The target is an ATPase from Actinomycetes, or possibly one domain of it.

Target sequence: MHDRLNRLAVDYQSTADEERIVALRSGASGALGERMIGDAVAVTRATRTHPDVRQGSSVRGAIDTVLVAGRLAELRGVEDPYGQGYPELFYDAMIVALSGRIHLDEAAETTAEAVLREIWEDRFVLEPHKAAPG

Starting minibinder sequence: MSNSEEARAIFNYIARMIKKAENMDELDRAMEAFLAYKDILSDEQRKELIKKFEPVLYRLIRESQ

Here is the predicted structure of the unmutated complex.
Amino acid sequence: MHDRLNRLAVDYQSTADEERIVALRSGASGALGERMIGDAVAVTRATRTHPDVRQGSSVRGAIDTVLVAGRLAELRGVEDPYGQGYPELFYDAMIVALSGRIHLDEAAETTAEAVLREIWEDRFVLEPHKAAPG
Amino acid sequence: MSNSEEARAIFNYIARMIKKAENMDELDRAMEAFLAYKDILSDEQRKELIKKFEPVLYRLIRESQ
């Protein structure tokens, strides 16, 4: 309780603060950019509380996720943040940007990619209303 | 130069830019060219260039971590 909870309260800014940092550092804008920012902050914050993860991703992982996702969207021609193709490009961006930034509990019987898949499925498959405002 | 010949020249140039890219700024220049000329490129040329872009994008991002 003591050091880990105190570090979480001190080391992590609010969701809104992290979204502002990601927007500034990634340069993402518009409806698609705003969705990418929100999704990236949400999934990186989820890595910090996942039971198999000893050390989750910082806001830098969210920035890199948006940088990759934005370029994938341009390459693949995905313009509608709520249309077909967005969840899949975002998954690919998560894997690229976050797999090396999370550190599993030594006793965990899983992989970084499996953890990220679970987080992605929770947000984009099981509770899609969290990813869909707007 | 015909539109077909121009598309082939643009395809080849973008492919070389991707191959030579050593950082994100250089890859972004190739992406700018791709987006500017995607309507001239054939569907097959676009798909092939995307297959070339993505591995380089992933490598350069991971190298910057």

Every structure and every effect on binding described here comes from a computer model's assessment of the interface, and none has been measured.

Mutant I61V is classed as neutral for predicted affinity. Ile61, on the binder's third helix, rests against the target's Val68 and Val96, and valine reaches the same residues. The extra carbon of isoleucine seems dispensable on this hydrophobic patch. The parent sequence, meaning the best design so far, stays as it is.

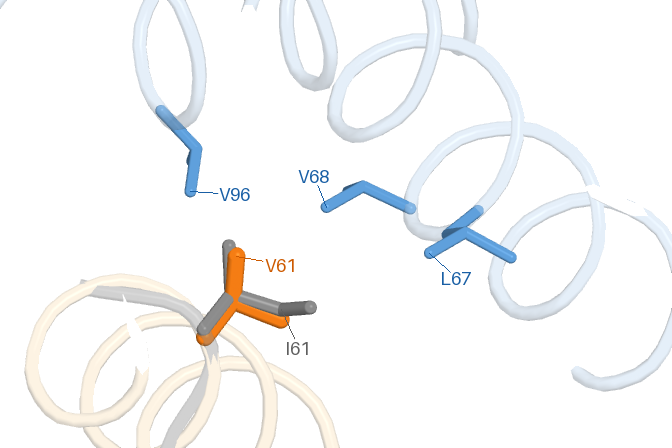
The I61V swap beside the target's Leu67, Val68 and Val96, with the old side chain in gray, the new one in orange and target residues in blue. Dashes in these pictures mark polar contacts in a single prediction; some don't hold up in repeat predictions, and the text doesn't count them.

The K51R variant should bind the target about as well as the parent sequence. Position 51 also lies on the binder's third helix, but neither lysine nor arginine makes lasting contact with the target from there. The swap preserves the positive charge and is not kept.

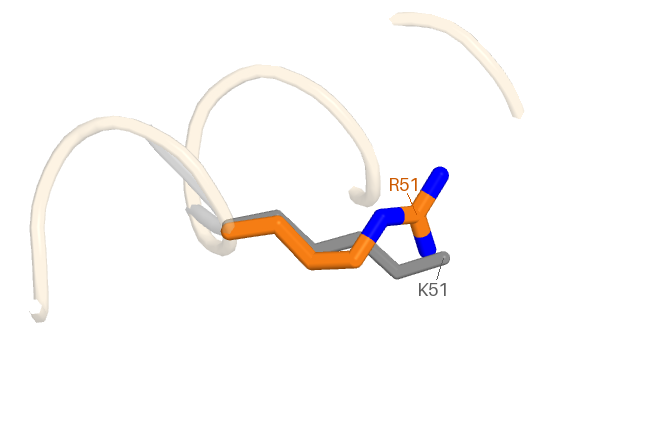
The K51R swap, with no target residue near enough to draw.

If A7G is made, binding is likely to be comparable. Ala7 sits on the binder's first helix, off the interface, and glycine makes no steady contact either. Elsewhere, the binder's Ile61 picks up a contact with the target's Asp64, to no apparent benefit. Glycine generally destabilizes helices, though no such cost shows here. Ala7 stays.

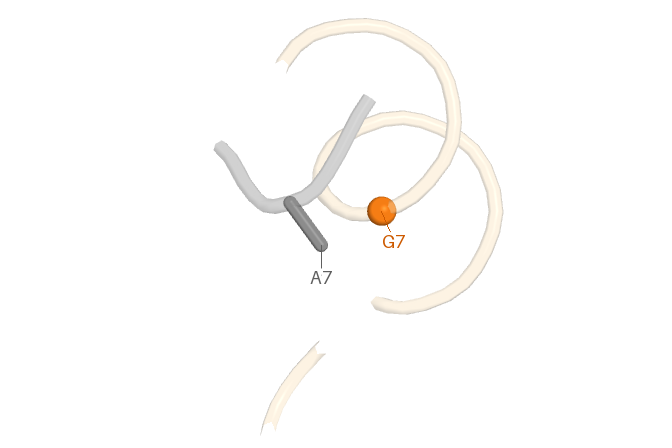
The A7G swap, which has no target residue close by.

With I61M, predicted affinity holds. The longer, more flexible methionine still touches the target's Val68, but leaves Val96 and lies against Asp64 and Leu67. The binder's Gln65 also gains a hydrogen bond to the backbone of the target's Val96. Taken with the valine mutant, this suggests that position 61 accepts hydrophobic side chains of quite different shapes. The parent sequence keeps isoleucine.

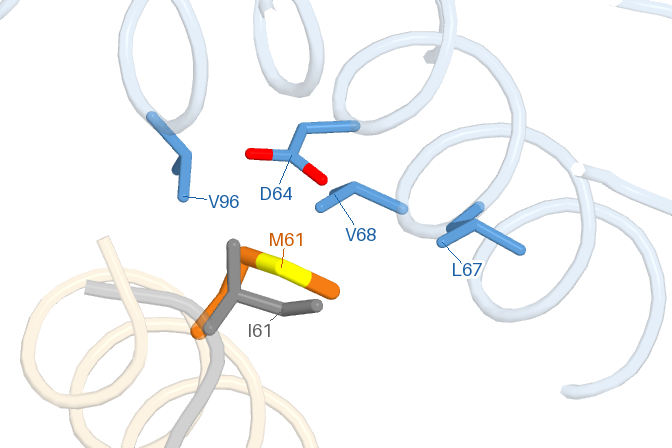
The I61M swap among the target's Asp64, Leu67, Val68 and Val96.

Consider I50V, which improves binding in the model. Ile50, on the binder's third helix, packs against the target's Leu75, as do the binder's Met31, Phe34 and Phe53. Valine keeps that contact while being one carbon smaller. It may fit more comfortably in this hydrophobic cluster, but the contacts alone do not explain the gain. The mutant becomes the parent sequence, and Val50 is carried forward.

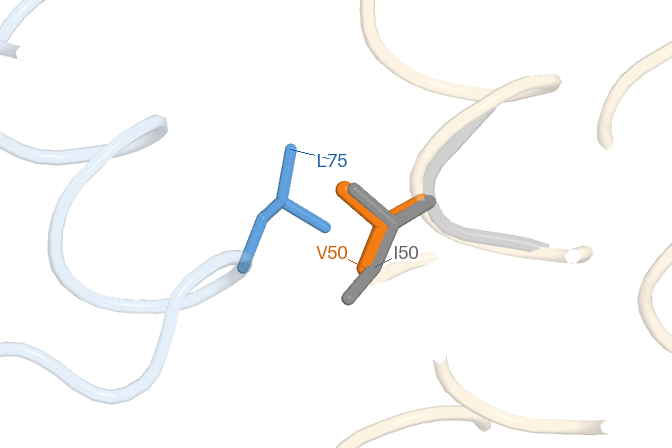
The I50V swap next to the target's Leu75.

If E54K were made, binding would probably be severely compromised. Glu54, on the binder's third helix, lies against the target's Leu72 and forms a salt bridge with Arg76. With lysine there, the model cannot place the binder on the target with confidence, so there are no new contacts to read. The likely cause is the charge reversal, which removes the salt bridge and would bring a positive group close to the arginine. Glu54 is retained.

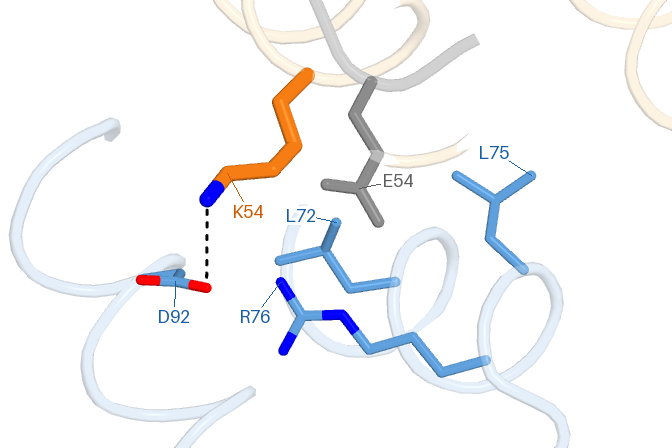
The E54K swap with the target's Leu72, Leu75, Arg76 and Asp92.

Mutant F53Q is classed as sharply reducing predicted affinity. Phe53, on the binder's third helix, is part of the cluster around the target's Leu75. Glutamine still touches that leucine, so merely reaching it is not enough. A polar amide is presumably a poor substitute for a broad, nonpolar ring against a leucine, and it may also loosen the packing between the binder's own helices. The swap is dropped.

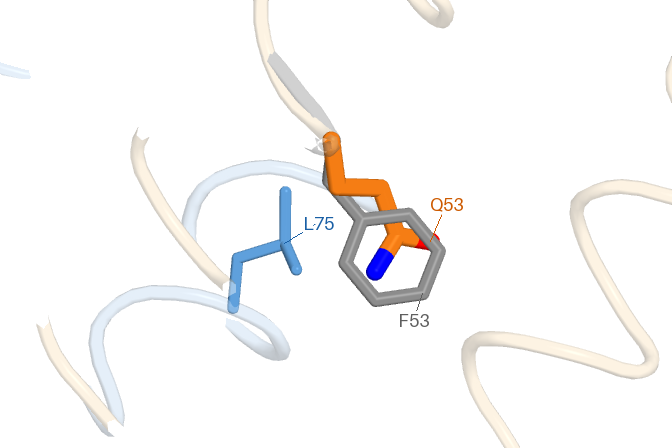
The F53Q swap beside the target's Leu75.

The K52R variant is expected to bind about as tightly as the parent sequence. Although Lys52 is next to Phe53 in the binder's chain, each step along a helix turns a side chain by about a hundred degrees, and neither lysine nor arginine engages the target from this position. Lys52 remains.

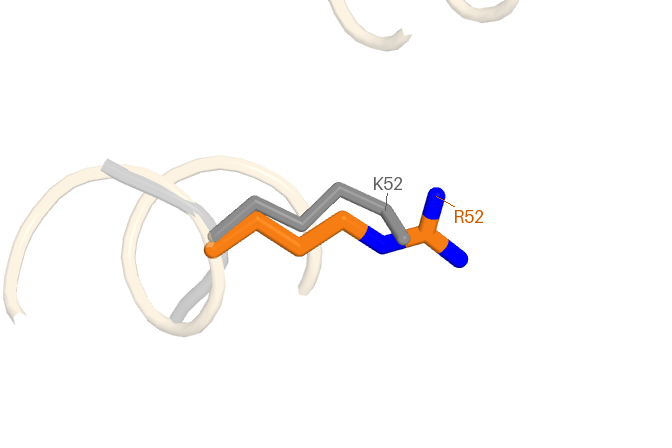
The K52R swap, with no target residue within drawing range.

If Y58L is made, binding is likely to be much poorer. Tyr58, on the binder's third helix, spans a hydrophobic patch formed by the target's Val68, Leu72 and Val96. The leucine mutant yields no reliable bound arrangement. Leucine is hydrophobic too, so the inference is that this patch needs something more from tyrosine, such as the reach and flat face of its ring. The parent sequence is unchanged.

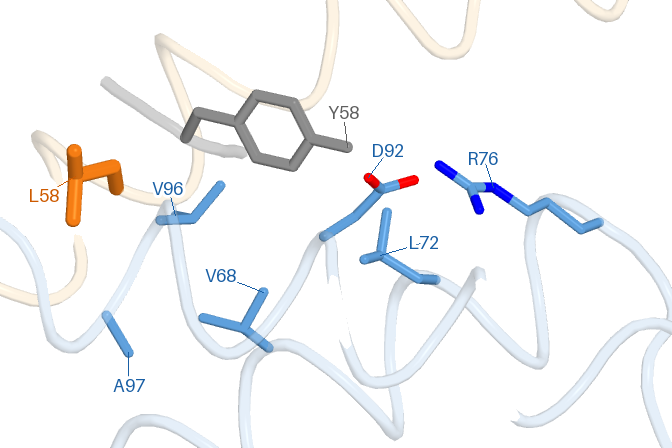
The Y58L swap with the target's Val68, Leu72, Arg76, Asp92, Val96 and Ala97.

After E44A, computed affinity stays about level. Glu44 is near the start of the binder's third helix and has no stable contact with the target, nor does the alanine that replaces it. Removing this negative charge appears to matter little, in contrast to reversing the one at the binder's position 54. The swap is not adopted.

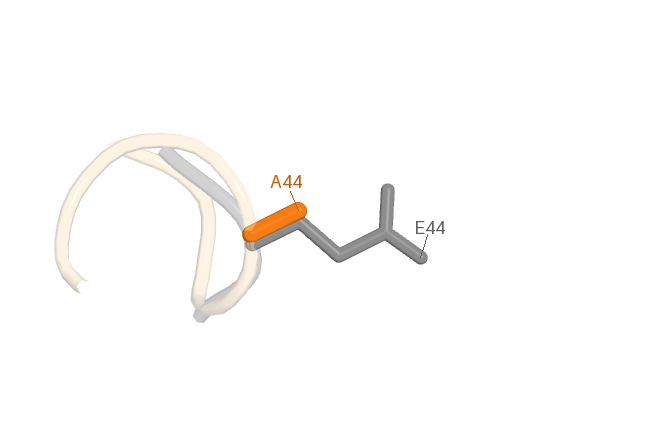
The E44A swap, with no target residue nearby to show.

Consider A33V, which leaves predicted binding essentially alone. Ala33 is on the binder's second helix, right beside Phe34, which touches the target's Leu75. Neither alanine nor valine at position 33 settles against the target, so the added hydrophobic bulk apparently finds nothing there to cover. Ala33 stays.

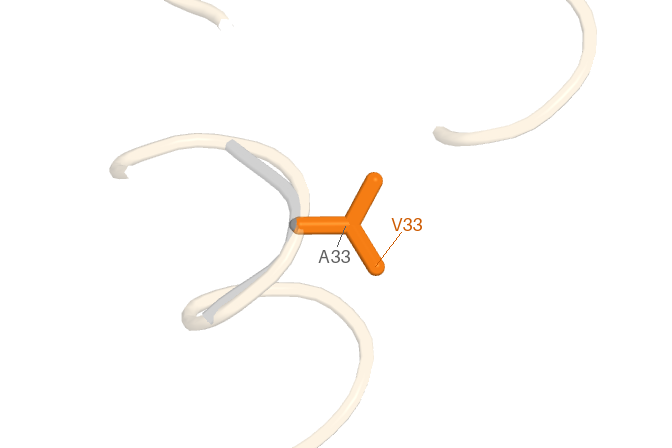
The A33V swap, too far from the target for any of its residues to appear.

If Y58F were made, binding would probably be little affected. Phenylalanine keeps the ring of the binder's Tyr58 and omits its hydroxyl. It still rests on the target's Leu72 and Val96, though the Val68 contact is lost. Set against the leucine mutant, this points to the aromatic ring as the important feature, with the hydroxyl optional. With no gain, the parent sequence keeps tyrosine.

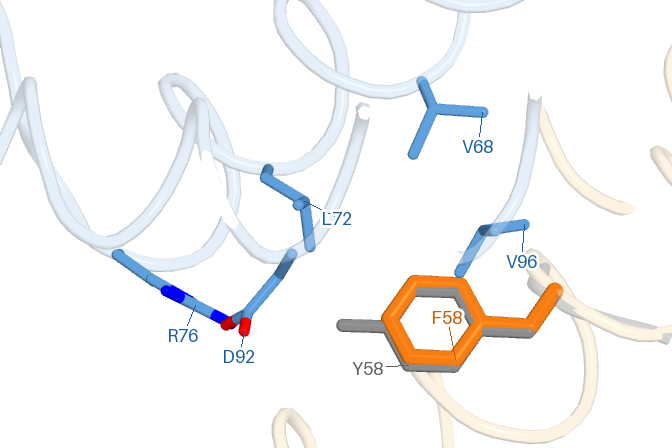
The Y58F swap with the target's Val68, Leu72, Arg76, Asp92 and Val96.

Mutant Y13E is classed as enhancing predicted affinity. Position 13 is on the binder's first helix, and neither tyrosine nor glutamate is in steady contact with the target, so the contacts offer no explanation. Glutamate suits helices and could help the binder's own fold or alter its overall charge favorably, but both ideas are conjecture. This mutant becomes the parent sequence, which now carries Glu13 and Val50.

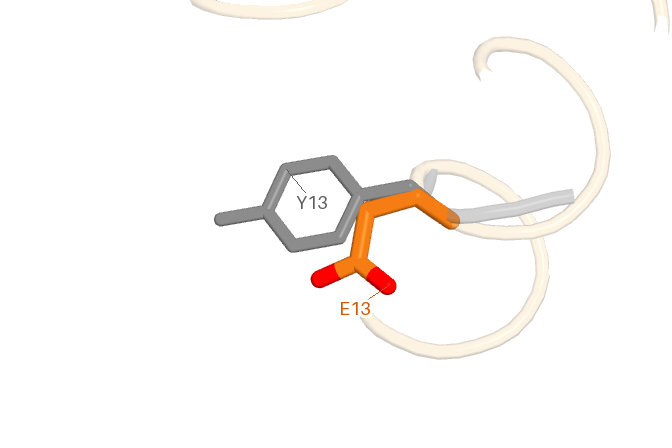
The Y13E swap, with no target residue close enough to include.

The L57M variant should bind the target less tightly than the parent sequence. Leu57, on the binder's third helix, packs against the target's Arg71 and Leu72. Methionine touches the same residues, but the binder's Gln65 loses its contact with the target's Arg101. Branched leucine may fill this spot more snugly than a flexible, unbranched chain, and a small shift here could be passed along to the binder's C-terminal end. Leu57 is retained.

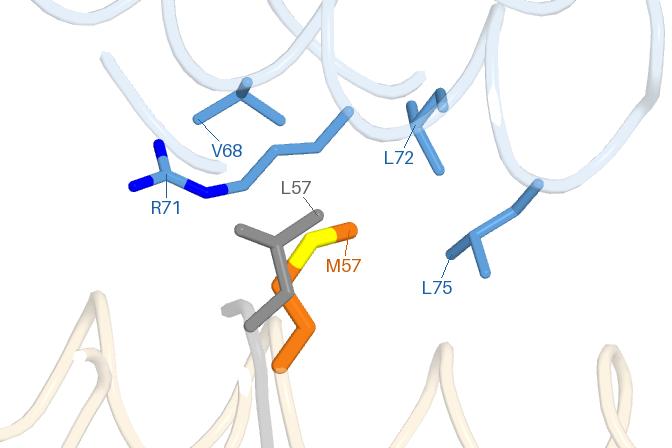
The L57M swap among the target's Val68, Arg71, Leu72 and Leu75.

If D28Y is made, binding is likely to be far weaker. Asp28, on the binder's second helix, forms a salt bridge with the target's Arg71, whose side chain is also flanked by the binder's Met24, Met31 and Leu57. With tyrosine, the model finds no convincing way to dock the binder. The swap removes the arginine's charge partner and introduces a bulky ring, and either could account for the loss. It is discarded.

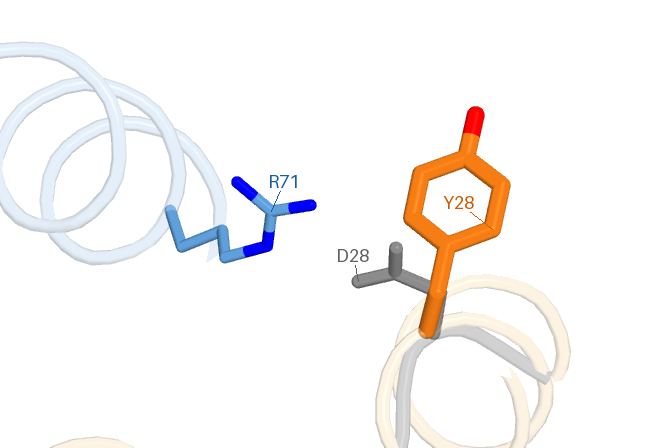
The D28Y mutant laid onto the bound position of the parent sequence, with the target's Arg71.

With E63A, predicted affinity holds steady. Glu63 lies near the end of the binder's third helix, and neither it nor alanine makes persistent contact with the target. As at the binder's position 44, this acidic side chain seems to contribute little to binding. The parent sequence stands.

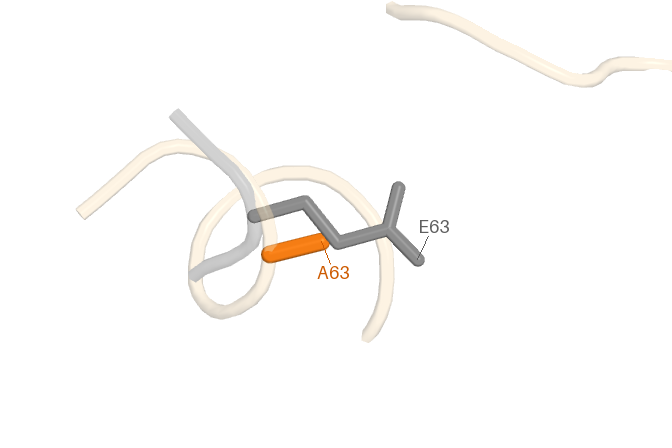
The E63A swap, which has no target residue near enough to be shown.

The best design overall combines I50V and Y13E. It is predicted to bind better than the starting sequence, and its interface is modelled with confidence.

Final sequence: MSNSEEARAIFNEIARMIKKAENMDELDRAMEAFLAYKDILSDEQRKELVKKFEPVLYRLIRESQ

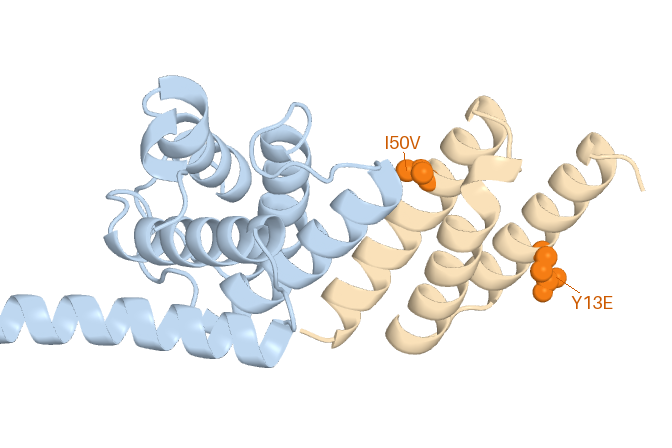
The whole final complex, with the target in pale blue, the binder in pale orange and the side chains changed by Y13E and I50V as orange spheres.

Against this target, the predictions favor a binder whose second and third helices cover a hydrophobic stretch and supply acidic partners for the arginines along it. The binder's Asp28 pairs with the target's Arg71, and its Glu54 with Arg76. The target's Leu75 is enclosed by the binder's Met31, Phe34, Val50 and Phe53, with valine preferred to isoleucine at 50 and phenylalanine strongly preferred to glutamine at 53. Binder position 57 does better with leucine than methionine against the target's Arg71 and Leu72. Position 58 calls for an aromatic ring, tyrosine or phenylalanine, over the target's Leu72 and Val96, while position 61 accepts isoleucine, valine or methionine beside Val68. The binder's Met24 on Arg71, Leu35 on Glu74 and Gln65 at Ala97 and Arg101 complete the modelled interface, though none was varied.

The predictions argue most strongly against trading the acids at binder positions 28 and 54 for a bulky or positive side chain, making position 53 polar, or giving up the ring at 58. Swaps away from the interface mostly leave predicted binding unchanged, although glutamate is favored over tyrosine at binder position 13 for reasons the contacts do not reveal.